Interviewer: The target is a GIY-YIG catalytic domain-containing protein from Flavobacteriaceae: MKKYNLPVNELEKVVNEIELHLLDRSNRISFTYETNWNKENFPKAPGVYAAFENDDLIYIGQTAELKSRMSDIRRTYNHTLRKKLGKKEFDGELIKNKFSDEIEEKLTNYMVENISFSFQEISFGRLEVESQLVKKYDQKNGVKLLNSKSVRGLK

The starting binder, a 65-residue minibinder, is: MSELLREYFEVFSDVVRKYNITEEQFERAYREYVEMRGLSPDEPLDLDQMFGFYVILVGNKKAEQ

Predicted starting complex, target first:
């Protein structure tokens, strides 16, 4: 005789808070190429994250573990965002998931100068939140997310 | 719609009314969700999956408006 209803207002609040937290300037963590950069800034927890190139949102991701995922960004082999930045900024060619040593060094320096991250720890729904935020923000105000898939160079 | 999906249409009735979601839109969002997660459309969603479906359902509707 119990009837369980979906708590719609609380769910809407949670989704909105995740988005606002990800986009809030005060939550941004500048990338550094130090071996401990991820250990001190990111939890061992699932969540969503956003990357910014200066003030522009450029990427939205999700992961089962934020700390290890942010370690991956230091290496082109392991992270889609880094691969796409190297192609975009330096016309880099990947050979066995790596750019030339020269491009890797330039890419690291570029990321240190221009890239920051925010995150929100969430235990469930991270794939769905990522999907919907990508849909919402891709091509918004002329900004193309690195998540986006081009049809011959376009969305 | 399947029997399970009809049950969910009722469970989500407040969402359906708030966002003026048609049965076709609801079914389409459900199929998108189960495909995204690799789920059987005939098995019940758990609580985490209910949240995920909510995110897809409402997000799709907002994108159309």

What is the site like?

Designer: One target stretch, from Met1 to Val15, and another, from Phe124 to Gln139, mix greasy and polar side chains on loops and helices. Every structure and binding effect here is a computational prediction, not a measurement. Each mutant is compared with the template, the best binder so far. Initially that is the starting design, which has no reliable pose and so no contacts to assign.

Interviewer: Is Val55Ala, in the binder's third helix, a predicted improvement?

Designer: No, it's a step backward. The pose stays uncertain, so contacts can't explain it.

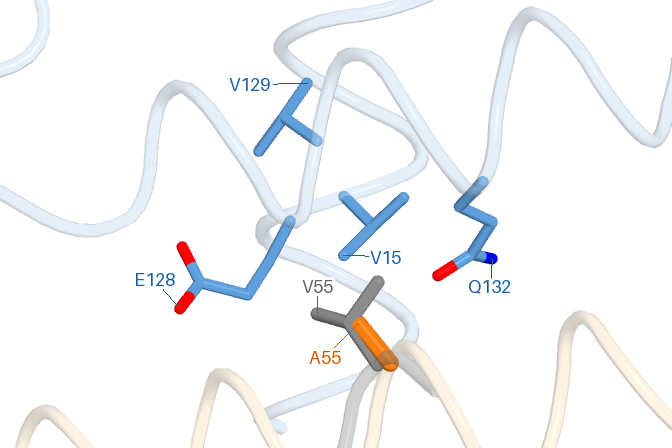
Val55Ala near target Val15, Glu128, Val129 and Gln132, with the old side chain gray, the new one orange and target residues blue. Only one of the repeated predictions is pictured each time, with dashes for its possible hydrogen bonds; a bond that most other predictions lack is treated as absent in the text.

Interviewer: In which direction does Gly52Glu + Gly59Asp, in the same helix, push predicted binding?

Designer: Downward. Two acids replace glycines, no dependable pose emerges, and neither swap can be singled out.

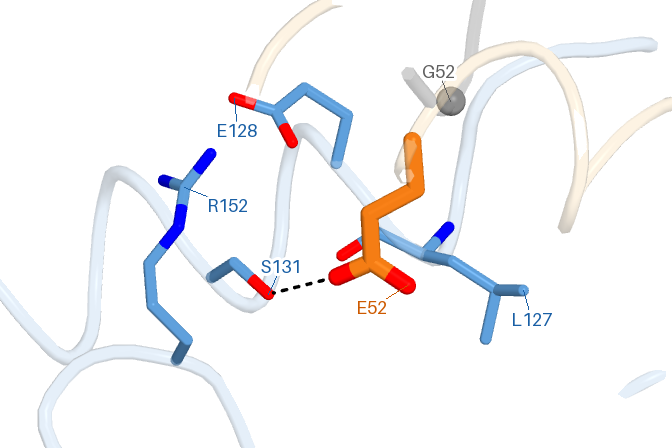
Gly52Glu with target Leu127, Glu128, Ser131 and Arg152.

Interviewer: Would Gly52Arg be expected to raise or lower binding?

Designer: Lower it, most likely, with the pose still unsettled. Both charges have now fared worse here, so bulk may be the trouble, but that is a guess.

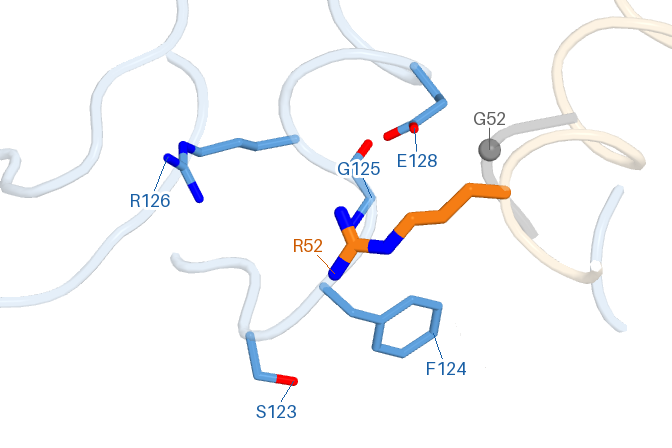
Gly52Arg with target Phe124, Arg126 and Glu128.

Interviewer: With Ile56Asp, also in helix three, does the modelled binder become less sticky?

Designer: Yes, less sticky. There is still no pose to interpret, though aspartate removes greasy surface and generally suits helices poorly.

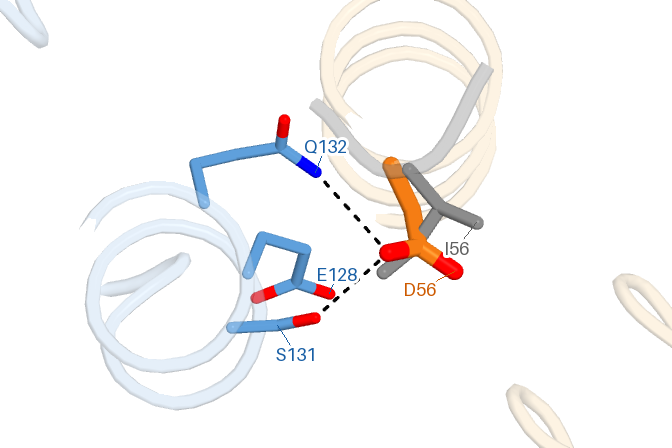
Ile56Asp with target Glu128, Ser131 and Gln132.

Interviewer: Is the binder improved by Phe51Asn + Tyr54Phe, changing two aromatics in that helix?

Designer: It appears so, with a large predicted gain and a credible pose. Asn51 hydrogen-bonds to target Tyr4 and rests against Leu11, while Phe54 nestles among target Leu6, Val8, Leu11 and Glu12. That mostly greasy patch plausibly suits a ring without a hydroxyl, though the swaps share the credit. This becomes the template.

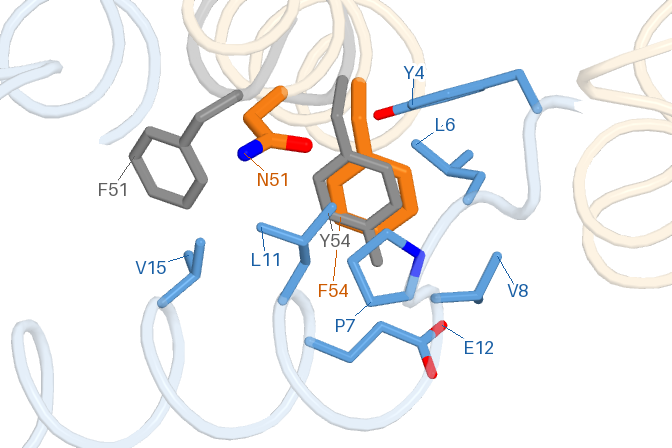
Phe51Asn + Tyr54Phe with target Tyr4, Leu6, Val8, Leu11 and Glu12.

Interviewer: Binder Tyr19, in helix one, hydrogen-bonds to and lies against target Glu12. Is Tyr19Phe a predicted improvement?

Designer: No, it's a step backward. Phenylalanine only grazes Glu12, and although binder Glu7 gains contact with target Met1, the hydroxyl's bond is probably missed.

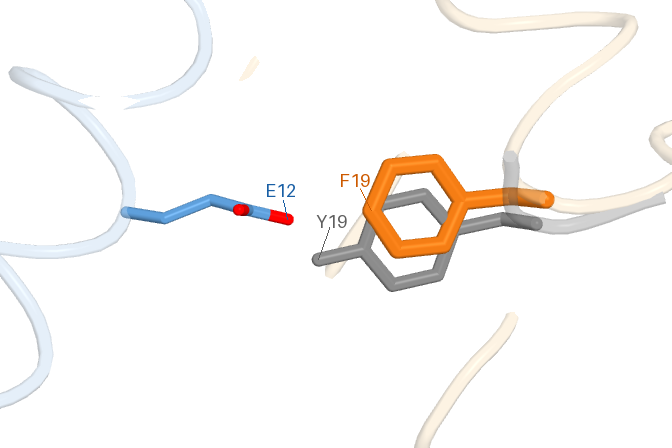
Tyr19Phe with target Glu12.

Interviewer: Binder Arg31, in helix two, has no lasting target contact, while Asn51 meets target Tyr4 and Leu11. Which way does Arg31Lys + Asn51Phe push predicted binding?

Designer: Sharply downward. Lys31 stays uninvolved. Phe51 touches target Leu11, Val15, Phe124 and Gly125, but the Tyr4 hydrogen bond goes. Binder Tyr8, Arg37 and Leu47 also lose packing against target Met1, Phe124 and Tyr4, respectively. The ring may crowd the interface, though it isn't tested alone.

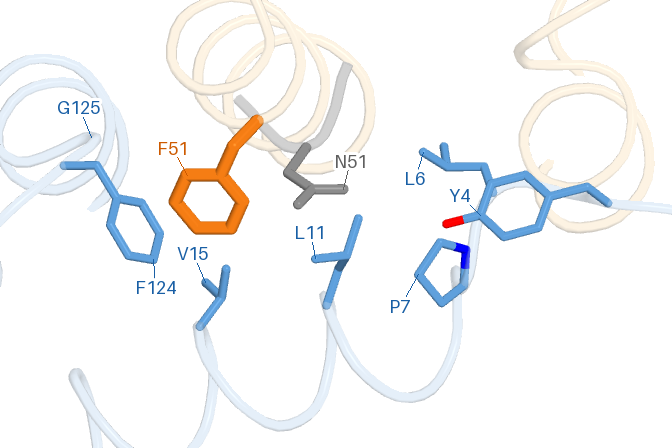
Asn51Phe with target Tyr4, Leu11, Val15, Phe124 and Gly125.

Interviewer: Binder Phe12, in helix one, sits against target Leu6, and Val55 against target Val15 and Glu128. Would Phe12Gln + Val55Glu be expected to raise or lower binding?

Designer: Lower it greatly, most likely, and the pose becomes unreliable. Two greasy contacts turn polar, and Glu55 might repel target Glu128. Either swap could be responsible.

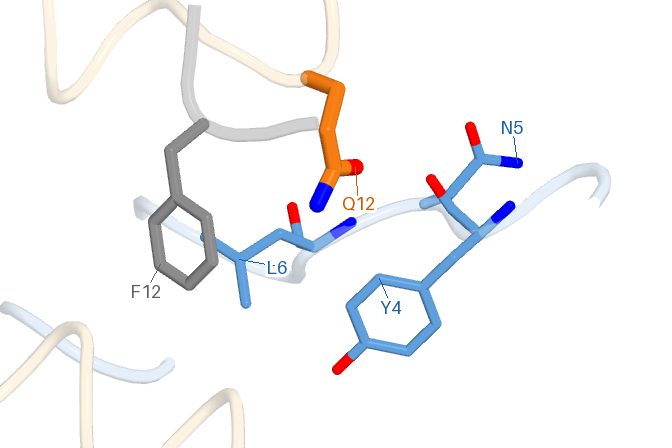
Phe12Gln, laid onto the template's pose, with target Tyr4, Asn5 and Leu6.

Interviewer: Binder Val11, in helix one, brushes target Met1 and Tyr4. Asn60, in helix three, hydrogen-bonds to target Gln132 and Lys135. With Val11Met + Asn60Leu, does the modelled binder become less sticky?

Designer: Yes, much less. The pose shifts: Met11 lies against target Lys3 and Tyr4, bonding backbone to backbone with the latter, and binder Phe12 trades target Leu6 for Tyr4. Leu60 hardly reaches Gln132. Losing asparagine's hydrogen bonds may outweigh the new contacts, but the swaps aren't separated.

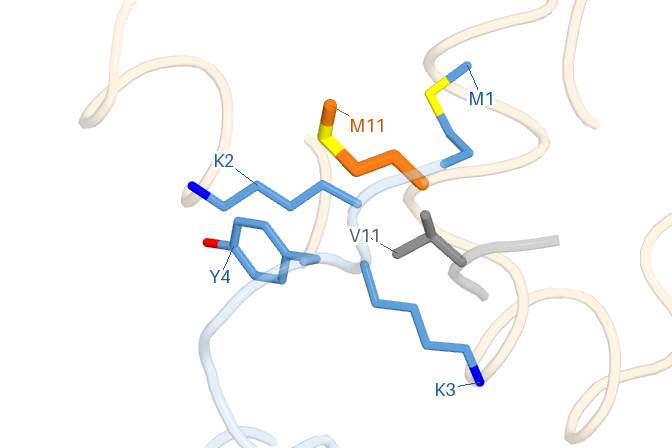
Val11Met with target Met1, Lys2, Lys3 and Tyr4.

Interviewer: Binder Ala63, near the end of helix three, makes a backbone hydrogen bond with target Lys140. Is the binder improved by Ala63Leu?

Designer: It appears so, and the predicted gain is large. Leucine gives up that bond and settles against target Lys135 and Lys136. Lysines have long hydrocarbon stems beneath their charges, which leucine probably covers better than alanine can. This becomes the template.

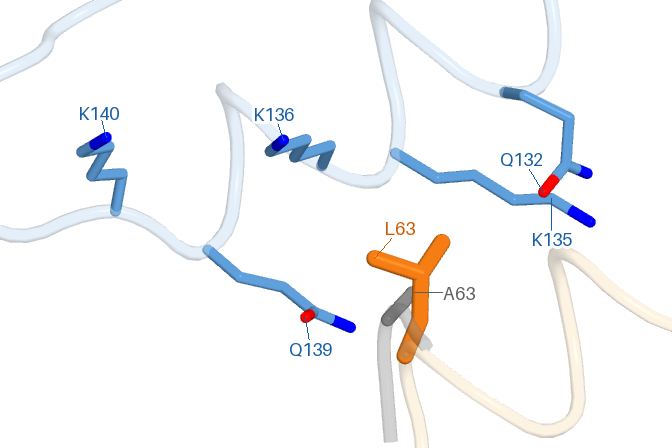
Ala63Leu with target Gln132, Lys135, Lys136, Gln139 and Lys140.

Interviewer: Binder Met36, in helix two, leans on target Leu127 and Glu128. Is Met36Pro a predicted improvement?

Designer: No, it's a big step backward, leaving no trustworthy pose. Proline lacks both methionine's reach and a backbone amide hydrogen, so it likely removes packing and disturbs the helix.

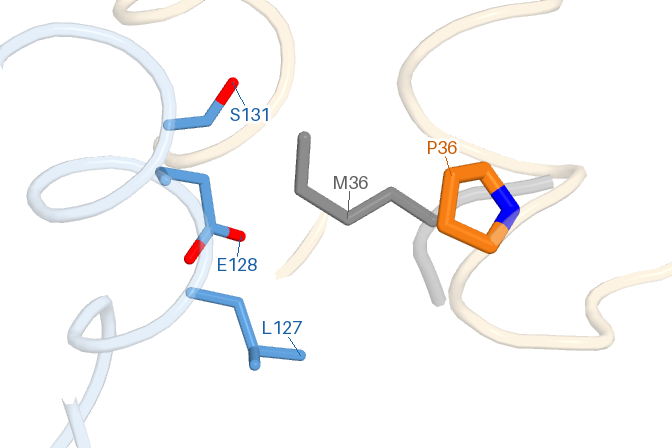
Met36Pro, laid onto the template's pose, with target Leu127, Glu128 and Ser131.

Interviewer: Binder Val55 touches target Val15 and Glu128, and Leu63 the two target lysines. In which direction does Val55Ile + Leu63Met push predicted binding?

Designer: Downward. Both keep their partners and Met63 adds target Gln132, but binder Lys62 loses its salt bridge with target Glu12. The changed shapes may nudge the helix, though which swap matters is unclear.

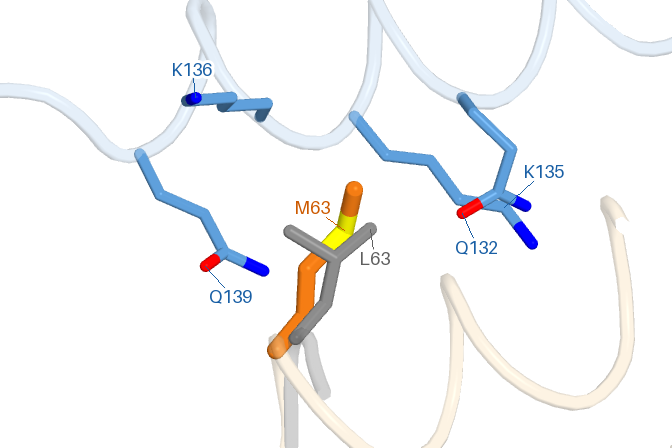
Leu63Met with target Gln132, Lys135, Lys136 and Gln139.

Interviewer: Would Met36Leu + Asn51Phe be expected to raise or lower binding? The old residues meet target Leu127 and Glu128, and target Tyr4 and Leu11, respectively.

Designer: Lower it considerably, most likely. Leu36 keeps methionine's partners. Phe51 again spreads toward target Val15 and Phe124 without the Tyr4 hydrogen bond, and binder Tyr8, Arg37 and Leu47 lose the same packing as before. New contacts from helix one don't compensate. The repetition points to Phe51, without proving it.

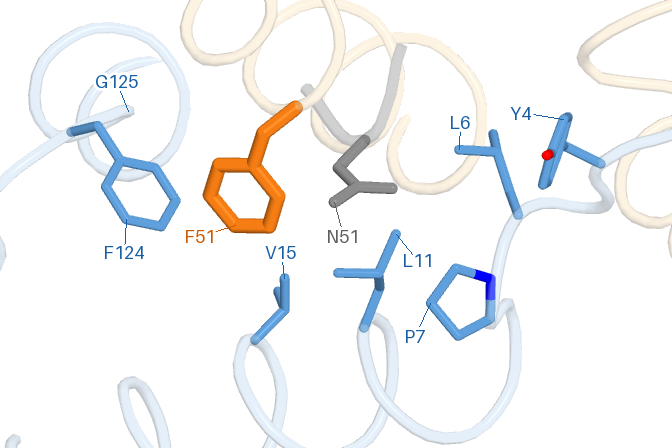
Asn51Phe with target Tyr4, Leu11, Val15, Phe124 and Gly125.

Interviewer: Binder Asn60 hydrogen-bonds to target Gln132 and Lys135. With Asn60Tyr, does the modelled binder become less sticky?

Designer: Yes, far less, and its placement becomes uncertain. Together with the leucine mutant, this suggests the spot needs a compact polar side chain that can reach both partners.

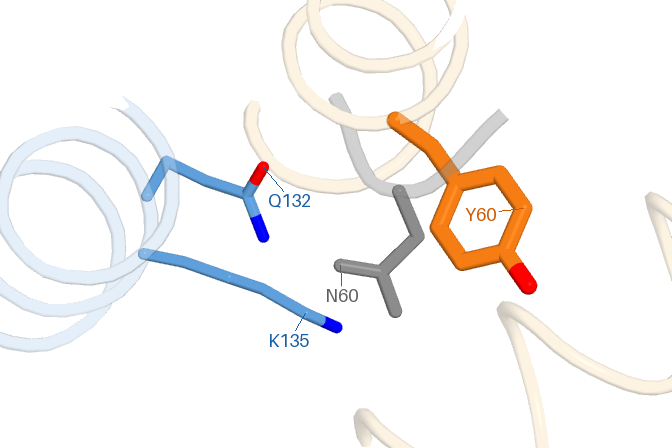
Asn60Tyr with target Gln132 and Lys135.

Interviewer: Binder Tyr19 has that hydrogen bond to target Glu12. Is the binder improved by Tyr19Arg?

Designer: It appears not; predicted binding worsens greatly. Arginine forms a salt bridge with Glu12, so the contacts don't explain the drop. Since phenylalanine also falls short, the ring and hydroxyl may be needed together.

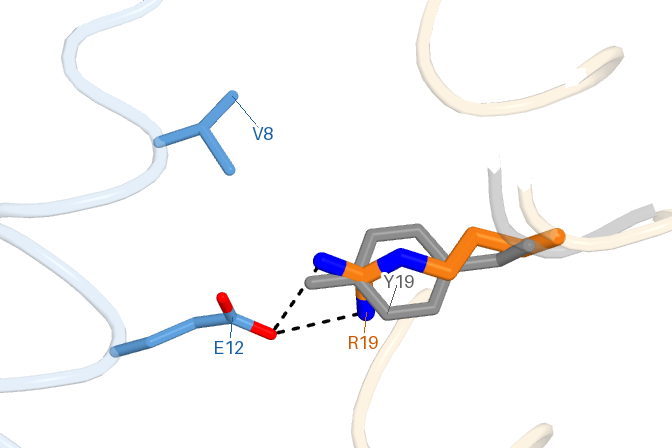
Tyr19Arg with target Val8 and Glu12.

Interviewer: Binder Tyr33, in helix two, hydrogen-bonds to and presses against target Glu128. Is Tyr33Phe a predicted improvement?

Designer: No, it's a step backward. The ring still touches Glu128, but the hydrogen bond is gone. Despite a few new contacts elsewhere, binder Arg37 loses target Phe124 and Leu127, and binder Asp48 loses Phe124. The hydroxyl probably helps hold this region in position.

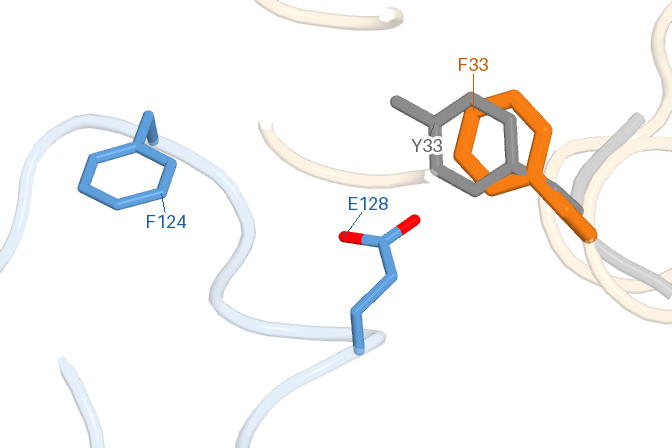
Tyr33Phe with target Phe124 and Glu128.

Interviewer: Which design comes out best?

Designer: The one carrying Phe51Asn + Tyr54Phe + Ala63Leu, with a confidently modelled interface and predicted binding far above the start: MSELLREYFEVFSDVVRKYNITEEQFERAYREYVEMRGLSPDEPLDLDQMNGFFVILVGNKKLEQ

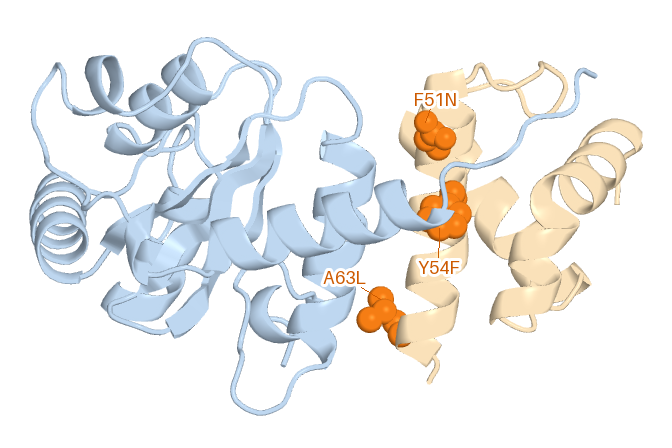
The final complex, with the target pale blue, the binder pale orange and side chains that differ from the start as orange spheres.

Interviewer: What does this target want from a binder?

Designer: The predictions favor greasy side chains on its hydrocarbon surfaces: binder Phe54 on target Val8 and Leu11, Phe12 on Leu6, Val55 on Val15, Met36 on Leu127, and Leu63 along Lys135 and Lys136.

They also favor well-fitted hydrogen bonds: compact binder Asn51 to target Tyr4, Asn60 to Gln132 and Lys135, and the hydroxyls of binder Tyr19 and Tyr33 to target Glu12 and Glu128. Binder Glu32, Arg37 and Lys62 add salt bridges to target Lys135, Glu128 and Glu12, respectively, though none is tested directly.

They discourage replacing either tyrosine, putting bulky residues at binder positions 51 or 60, and placing proline at 36. Charges at 52, 55 and 56 also look unpromising, on weaker evidence. An extra contact or salt bridge does not by itself mean better predicted binding.